Mutating a Minibinder Against a MarR Family Regulator

The target was a DNA-binding MarR family transcriptional regulator from Actinomycetes, with the sequence: MVGEPAAGPSLLYAVKQVELAVRAHLDELLRPTGTTALQYTALTVLARRDGLTSAELARNAFVTPQSMGDLVTALERRDLVARHRDPRHARRLLISLTPAGQELLTRVEAQVRALEERMLADLTADERADLRNYLNRCRSALADGPAR

The starting design was a minibinder of 94 residues: SDEDLSEEELDRLHEEAGVVLKWLFKKFAALKEAGLLGDPEAVRAVIREFLRRVRRFKGYPEVMDAVVRRFRAYAERFGLSKIAEEELEEFLAE

Here is the predicted structure of the unmutated complex.
Amino acid sequence: MVGEPAAGPSLLYAVKQVELAVRAHLDELLRPTGTTALQYTALTVLARRDGLTSAELARNAFVTPQSMGDLVTALERRDLVARHRDPRHARRLLISLTPAGQELLTRVEAQVRALEERMLADLTADERADLRNYLNRCRSALADGPAR
Amino acid sequence: SDEDLSEEELDRLHEEAGVVLKWLFKKFAALKEAGLLGDPEAVRAVIREFLRRVRRFKGYPEVMDAVVRRFRAYAERFGLSKIAEEELEEFLAE
């Protein structure tokens, strides 16, 4: 037999497996903070770009608009995010990270970084850069489809 | 003009601003831990460094609005609103 690489599970399934494992580990490490992995993800999106509509946040966190509405309400009740009017479009409500939200992200930063390092431990720096590039390209290829 | 930016370029600017804002939060927290929130020179030094780092965003009104909003919220959290508004007023007038 020639040394052909062994066939693995489909890449769609592989991505699903990684996402589920990441979510499970995030939920566990976030448990003392009282936030879910999805809530945490929404906070990280806002930390990178403040002032998003609920729809924009839902797209960036890959959840339905209805699910994001529930997430934002829960986060706002805990003072981790706040709504305010868009100064440039008074009819738009924007969601922003509060200082308490930033404090939560800062408190768990080392643990989340350790989880990411654990996930990537067998990859070289070049392989990690490639992985990021490949995942971004895959995401872009699906960006024009149905919104979640 | 800043209105000509692609959505991707605008997102990148917001992300860069977010990095500086995270830095600011950590510096205010460090001042609190050191007992220096009541030391105007220490506080102004941090705020002036922050404002120097975000000056490049003055040409991008949407980004600057987001920066100013979060800067004010952080300053209020740490009881620094008076000094923060004084420095911000000078910065915006430049």
């Amino acid at each position: 037999m020639v040394g052909e690489p062994a066939a693995g599970p489909s890449l769609l399934y592989a991505v699903k497996q990684v996402e589920l494992a990441v979510r499970a580990h995030l939920d566990e490490l976030l448990r003392p903070t009282g936030t879910t992995a999805l809530q945490y993800t929404a906070l990280t999106v806002l930390a990178r770009r403040d002032g998003l509509t609920s729809a924009e946040l839902a797209r960036n966190a890959f959840v339905t608009p209805q699910s994001m509405g529930d997430l934002v309400t829960a986060l706002e009740r805990r003072d981790l995010v706040a709504r305010h009017r868009d100064p440039r479009h008074a009819r738009r409500l924007l969601i922003s990270l509060t200082p308490a939200g930033q404090e939560l992200l800062t408190r768990v930063e080392a643990q989340v970084r350790a989880l990411e390092e654990r996930m990537l431990a067998d990859l070289t720096a070049d392989e990690r850069a490639d992985l990021r590039n490949y995942l971004n390209r895959c995401r872009s290829a699906l960006a024009d489809g149905p919104a979640r | 003009s800043d209105e000509d930016l692609s959505e991707e370029e605008l997102d990148r600017l917001h992300e860069e601003a977010g990095v500086v804002l995270k830095w600011l939060f950590k510096k205010f927290a460090a001042l609190k831990e050191a007992g220096l929130l009541g030391d105007p020179e220490a506080v102004r030094a941090v705020i002036r460094e922050f404002l120097r780092r975000v000056r490049r965003f003055k040409g991008y009104p949407e980004v600057m609005d987001a920066v100013v909003r979060r800067f004010r919220a952080y300053a209020e959290r740490f009881g620094l609103s008076k000094i923060a508004e004084e420095e911000l007023e000078e910065f915006l007038a430049e």

The site on the target had three parts. A helix ending in L46, A47 and R48 led into a charged loop bearing R49 and D50. Strand residues H84, S96 and L97 formed another patch, together with loop residues P87 and R88. A further helix presented P99, A100, Q102, E103, T106 and E109. All structures and binding effects described here were predicted by computation, and none was measured.

The binder met this surface with helices 1 and 3. On helix 1, D11, H14 and E15 lay against target R48 and R49, while K22, F25 and K26 faced the target helix running from P99 to E109. On helix 3, E62 and D65 paired with target arginines, R69 and R70 converged on target D50, and A73, Y74 and R77 gathered around target P99. Each round mutated the best design so far, called the reference, and was judged against it.

Round 1 changed L to Y at position 10, H to D at position 14, E to Q at position 62 and Y to I at position 74. The modelled interface deteriorated severely, and the starting design remained the reference. Binder H14 had rested on target R49, E62 had formed a salt bridge with it, and L10 had grazed it. Binder Y74 had covered target P99 and Q102. The variant could not be placed reliably, so its contacts were unknown and no single mutation could be blamed.

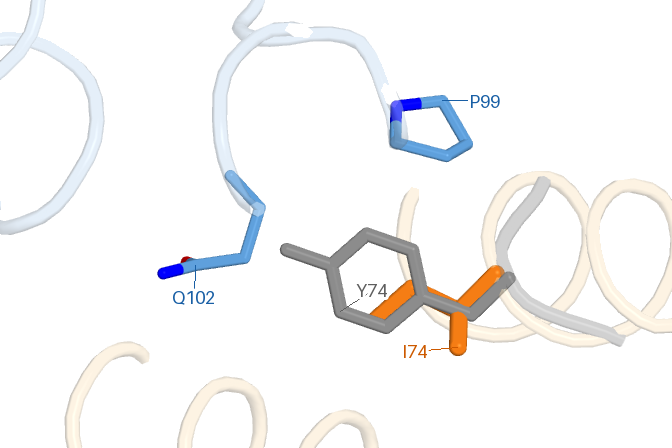
Y to I at position 74, laid onto the reference pose near target P99 and Q102, with the old side chain gray, the new one orange and target residues blue. Only one of the repeated predictions is pictured each time, with dashes for its possible hydrogen bonds; the description keeps to bonds found in a majority of the models.

Round 2 changed Y to M at position 74, on helix 3. Predicted binding was weaker. The tyrosine had packed against target P99 and Q102 and hydrogen-bonded to Q102, whereas methionine only brushed P99. Binder F25 also left P99, and binder R70 lost its bonds to target D50 and the L46 backbone. The rigid ring may therefore have helped to seat its neighbors.

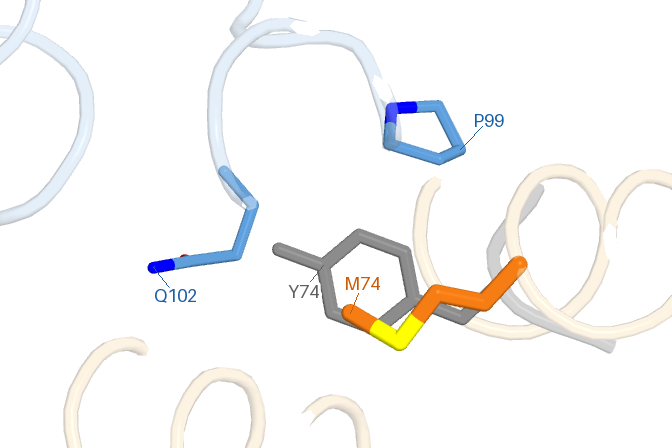
Y to M at position 74, with target P99 and Q102.

In round 3, K to R at position 22 on helix 1 was disfavored by the calculation. The lysine had formed a salt bridge with target E109, but arginine merely skimmed target Q102, and the backbone hydrogen bond between binder E15 and target R48 disappeared. Since the charge was unchanged, the longer reach or broader tip of arginine probably fitted less well.

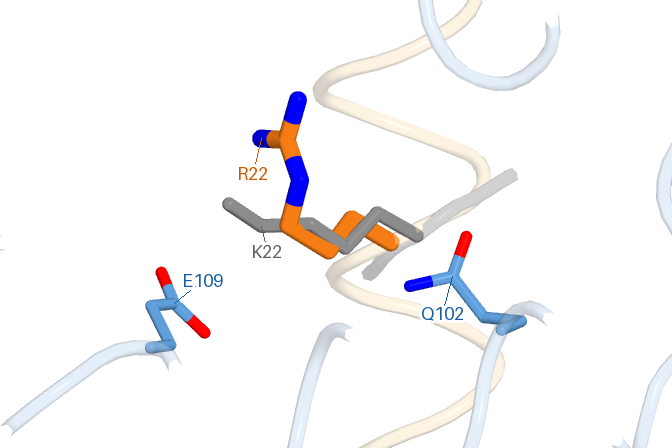
K to R at position 22, with target Q102 and E109.

Round 4 combined E to W at position 62 with R to N at position 70, and predicted binding was much weaker. No dependable arrangement of the complex emerged. In the reference, binder E62 paired with target R49, while binder R70 lay against target D50 and L97, formed a salt bridge with D50 and hydrogen-bonded to the L46 backbone. Short, neutral asparagine seemed unlikely to do all this, although the tryptophan could also have contributed.

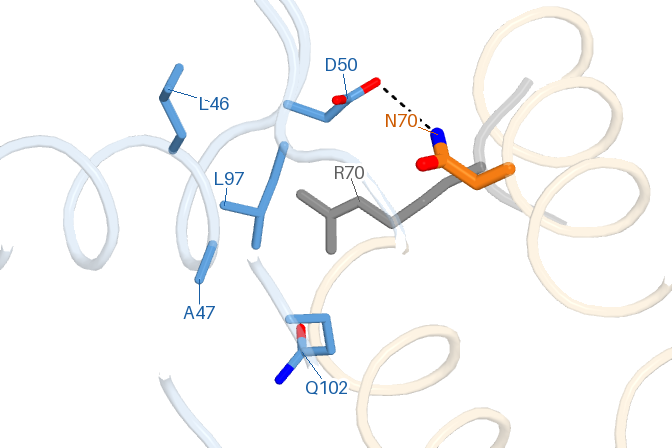
R to N at position 70, with target L46, A47, D50, L97 and Q102.

Round 5 made two mutations on helix 3, E to Q at position 62 and D to W at position 65. The modelled interaction got weaker. The acids had formed salt bridges with target R49 and R88, respectively. Now the glutamine packed against and hydrogen-bonded to R88, and the tryptophan spread over target H84, P87 and L94. This new packing apparently did not repay the lost charge pairs and the loosening of binder R70 from target L46, D50 and L97.

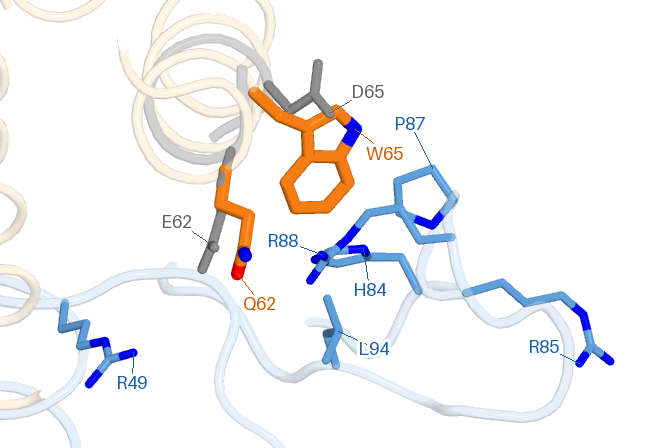
D to W at position 65 and E to Q at position 62, with target R49, H84, P87, R88 and L94.

Round 6 changed R to Y at position 77, on helix 3. The modelled interface improved, and the variant became the reference. Arginine had touched target P99 and A100 and formed a salt bridge with E103. Tyrosine stayed against P99 and hydrogen-bonded to E103, while binder L10 settled onto target R49. Aromatic rings often pack well on proline, so tyrosine plausibly suited P99 while still offering a polar group to the acid nearby.

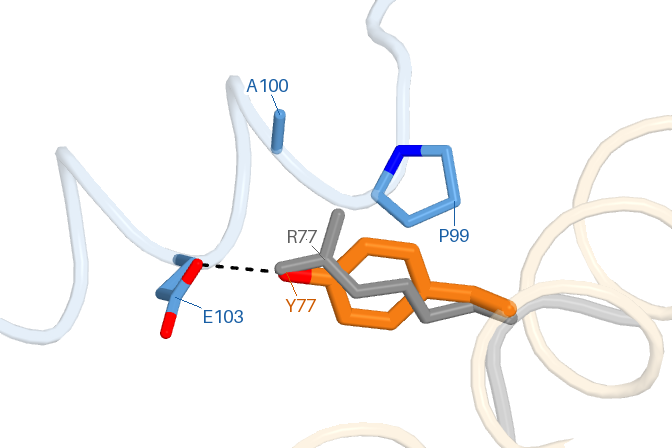
R to Y at position 77, with target P99, A100 and E103.

Round 7 introduced E to W at position 15, K to R at position 22, F to R at position 25 and R to E at position 69. The set was predicted to be very harmful, and its position on the target was uncertain. Binder E15 had contacted target R48, K22 had reached target Q102 and E109, and F25 had covered target P99, Q102 and E103. Binder R69 had paired with target D50 and hydrogen-bonded to target H84 and S96. Reversing its charge may have repelled D50, but that effect could not be separated from the others.

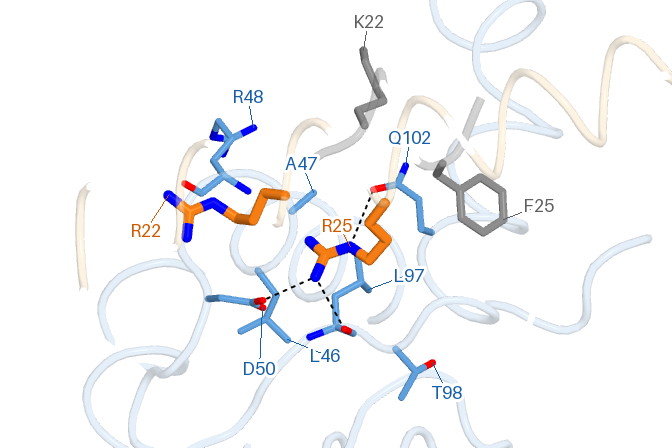
F to R at position 25 and K to R at position 22, with target residues including R48, D50, L97 and Q102.

In round 8, D to E at position 65 left predicted binding about the same, and the reference was kept. Both acids formed a salt bridge with target R88. The flexible arginine could presumably accommodate an extra methylene group in its partner.

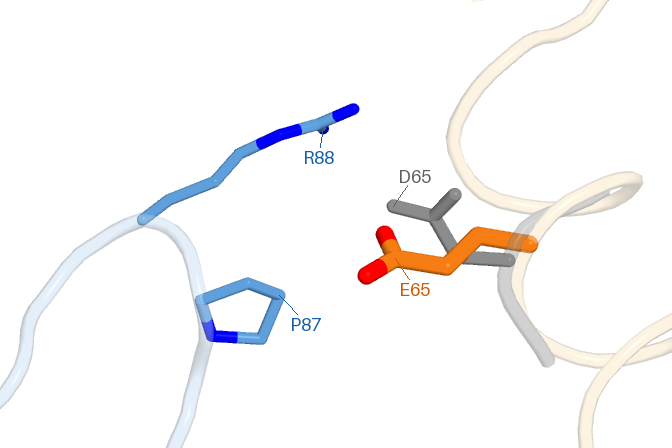
D to E at position 65, with target P87 and R88.

Round 9 changed K to P at position 22 and E to P at position 62. The modelled interface deteriorated. The prolines touched target Q102 and R88, respectively, but the salt bridges to target E109 and R49 were gone. Binder L10 left R49, E15 lost its backbone bond to target R48, and R70 exchanged packing on target L97 for A47. Proline lacks the amide hydrogen used in helical bonding, so backbone strain may have added to the cost of the missing charges.

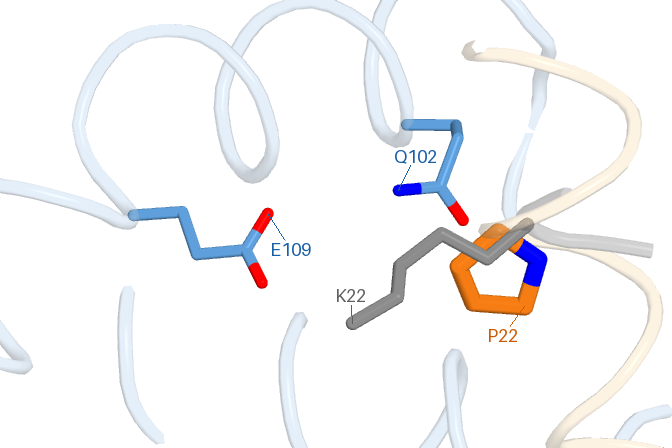
K to P at position 22, with target Q102 and E109.

Round 10 paired G to A at position 18 with D to E at position 65. Predicted binding was stronger, and both mutations were carried forward. On helix 1, glycine had scarcely reached target A47, whereas alanine packed against target R48, although the backbone bond from binder E15 to R48 was lost. The glutamate kept the salt bridge to target R88 and added packing on P87. Because it had been neutral alone on the same reference, the alanine probably made the difference. Its methyl group could both fill a small gap and steady the helix.

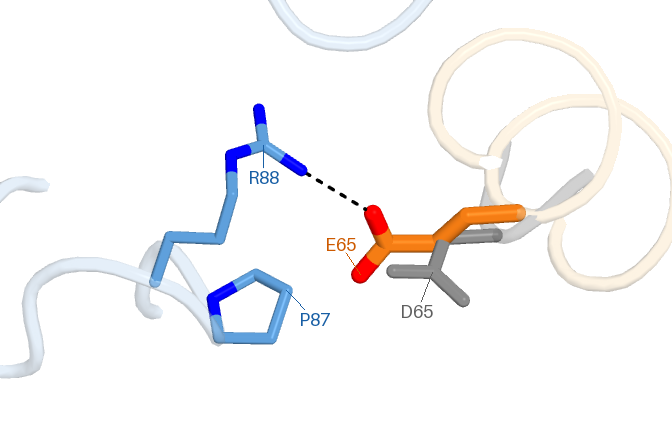
D to E at position 65, beside target loop residues P87 and R88.

Round 11 changed E to S at position 7, L to K at position 10, E to R at position 15 and R to G at position 70. The calculation strongly disfavored the variant and gave it no trustworthy placement. In the reference, binder E7 formed a salt bridge with target R49, L10 leaned on R49, and E15 leaned on target R48. New positive charges there may have repelled these arginines. Glycine also removed the side chain with which binder R70 had engaged target D50, L97 and the backbone of L46 and A47.

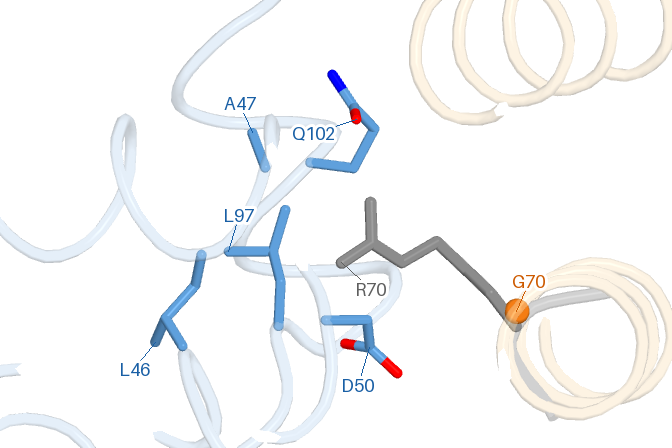
R to G at position 70, laid onto the reference pose, with target L46, A47, D50, L97 and Q102.

In round 12, H to W at position 14 on helix 1 was predicted to be harmless but brought no clear gain, so it was not retained. Both rings packed against target R49, suggesting that the position had room for a larger aromatic group.

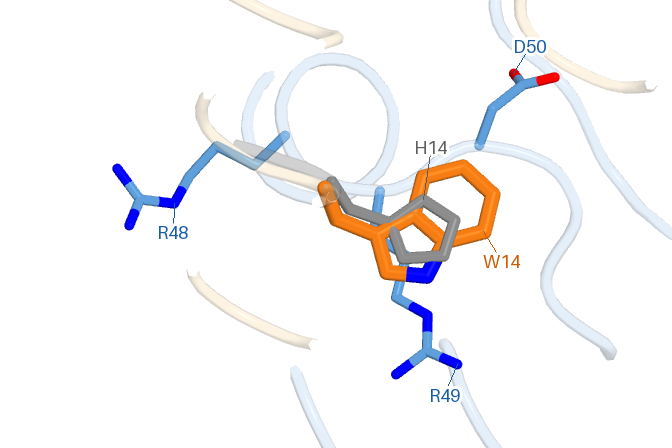
H to W at position 14, with target R48, R49 and D50.

Round 13 brought together L to F at position 10, E to D at position 15, F to D at position 25 and E to G at position 62. The modelled interaction got far weaker, and the new contacts could not be assigned. Binder L10 and E62 had engaged target R49, and E15 had touched target R48. Aspartate at position 25 replaced a ring that had lain on target P99, Q102 and E103. Putting an acid beside E103 was one plausible cause among several.

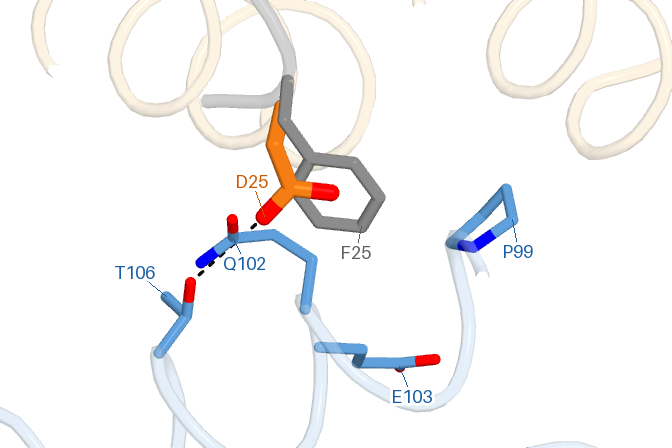
F to D at position 25, with target P99, Q102, E103 and T106.

Round 14 changed Y to L at position 74, which was predicted to be harmful. Leucine kept the packing on target P99 but gave up both packing and hydrogen bonding with Q102. Binder F25 shifted from target P99 to T106, and binder R70 lost its hold on target L46 and L97. As with methionine, removing the tyrosine appeared to disturb the surrounding contacts.

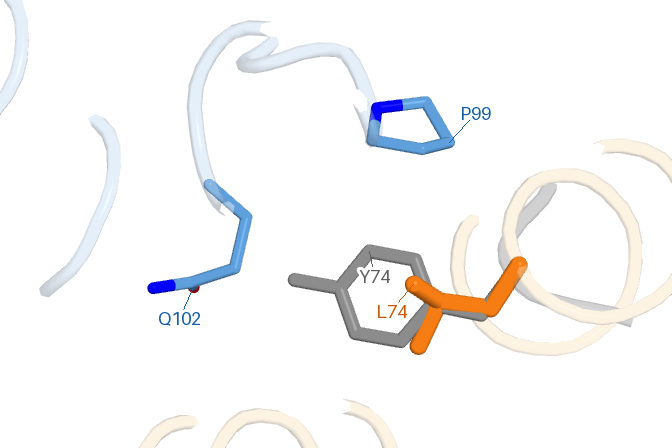
Y to L at position 74, with target P99 and Q102.

Round 15 combined E to K at position 7 with E to V at position 65, and predicted binding was weaker. The glutamates had paired with target R49 and R88, respectively. Lysine found no lasting partner, and valine kept only the packing on target P87. Binder D2 picked up a salt bridge to R88, while binder R70 left target L97. The result was consistent with a preference for acids near these arginines, though neither mutation was tested alone.

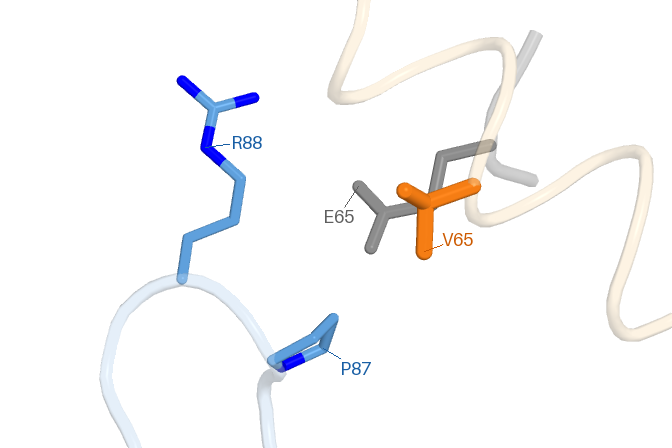
E to V at position 65, with target P87 and R88.

Round 16 changed E to V at position 15, A to R at position 18, R to S at position 70 and A to V at position 73. The modelled interface deteriorated sharply, leaving the binding geometry unresolved. Binder E15 and A18 had sat against target R48, and A73 against target P99. Crowding at the alanine positions or repulsion from R48 could have contributed, as could the loss of the network that binder R70 made around target D50.

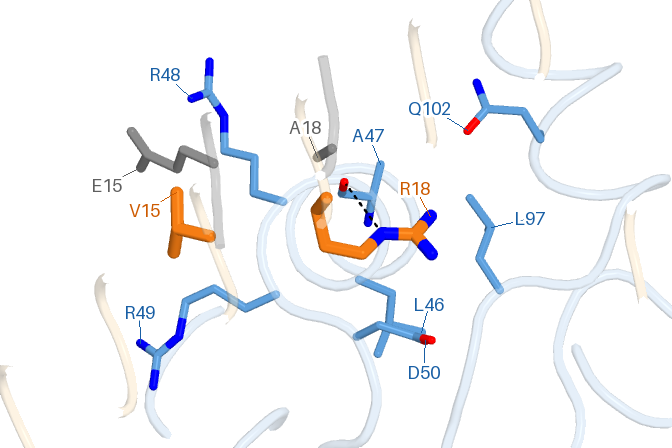
A to R at position 18 and E to V at position 15, with target residues including A47, R48, R49 and D50.

In round 17, E to Q at position 7 and H to D at position 14 were together disfavored by the calculation. Glutamine lost the salt bridge to target R49 and hardly touched it. Aspartate packed on R49, as histidine had, and formed a salt bridge of its own, while binder R70 slipped off target L97. With one charge pair exchanged for another, the contacts did not clearly explain the decline.

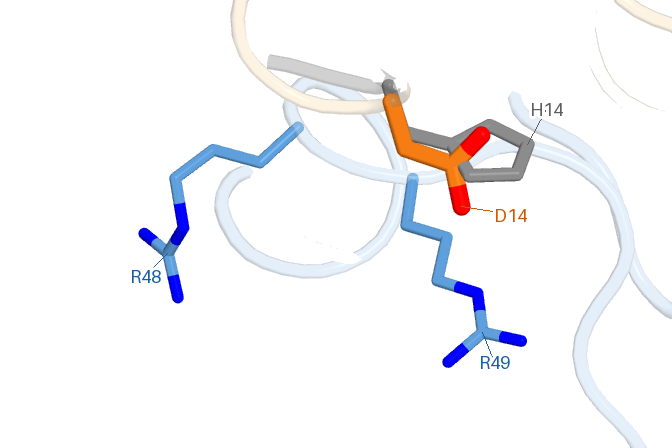
H to D at position 14, with target R48 and R49.

Round 18 changed H to W at position 14, V to P at position 19, K to L at position 26 and Y to L at position 74. The modelled interaction got stronger, and all four mutations entered the reference. Tryptophan now covered target D50 as well as R49. Position 19 made no persistent target contact before or after. Leucine at position 26 gave up the salt bridge to target E109 and most of the packing on T106, and leucine at position 74 retained only target P99. Binder F25 moved from P99 to T106, and binder R70 lost its hydrogen bonds to the backbone of target L46 and A47.

These contacts did not readily account for the gain. Alone, the tryptophan had been neutral and the leucine at position 74 unfavorable, so the benefit presumably depended on position 19, position 26 or the combination.

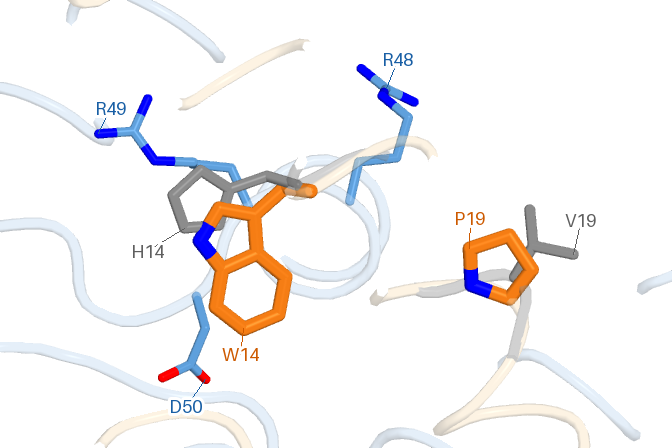
H to W at position 14 and V to P at position 19, with target R48, R49 and D50.

The design from round 18 was the best overall, with a confidently modelled interface and far stronger predicted binding than the start. It carried W14, A18, P19, L26, E65, L74 and Y77, giving the sequence: SDEDLSEEELDRLWEEAAPVLKWLFLKFAALKEAGLLGDPEAVRAVIREFLRRVRRFKGYPEVMEAVVRRFRALAEYFGLSKIAEEELEEFLAE

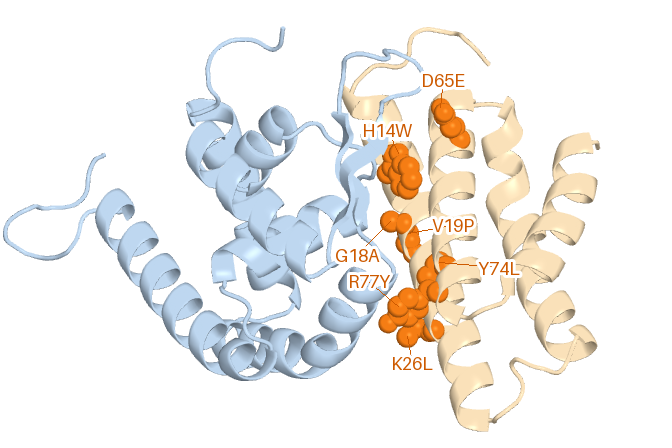
The whole final complex, with the target pale blue, the binder pale orange and the side chains that differ from the start as orange spheres.

Taken together, the predictions favored a binder that matched the charges of the target loops and packed against the adjoining helices. On binder helix 1, this meant acids at positions 7 and 11 and leucine at 10 around target R49, a ring at 14, and alanine rather than glycine at 18 against target R48. Lysine at 22 reached target E109, and phenylalanine at 25 lay along target Q102, E103 and T106. On helix 3, arginines at 69 and 70 held target D50, with the former also bonding to target H84 and S96. Acids were retained at 62 and 65, although in the final model they packed on target R88 and P87 without salt bridges. Target P99 was covered by alanine at 73, tyrosine at 77 and the side chain at 74, where tyrosine was preferred in single comparisons and leucine succeeded only in combination.

The predictions argued against arginine at position 22, and against combinations that stripped the acids from positions 7, 62 or 65, even when new packing appeared. Every variant that replaced binder F25, R69 or R70 fared far worse, always alongside other mutations, so the calculations supported preserving these side chains without establishing the share of each.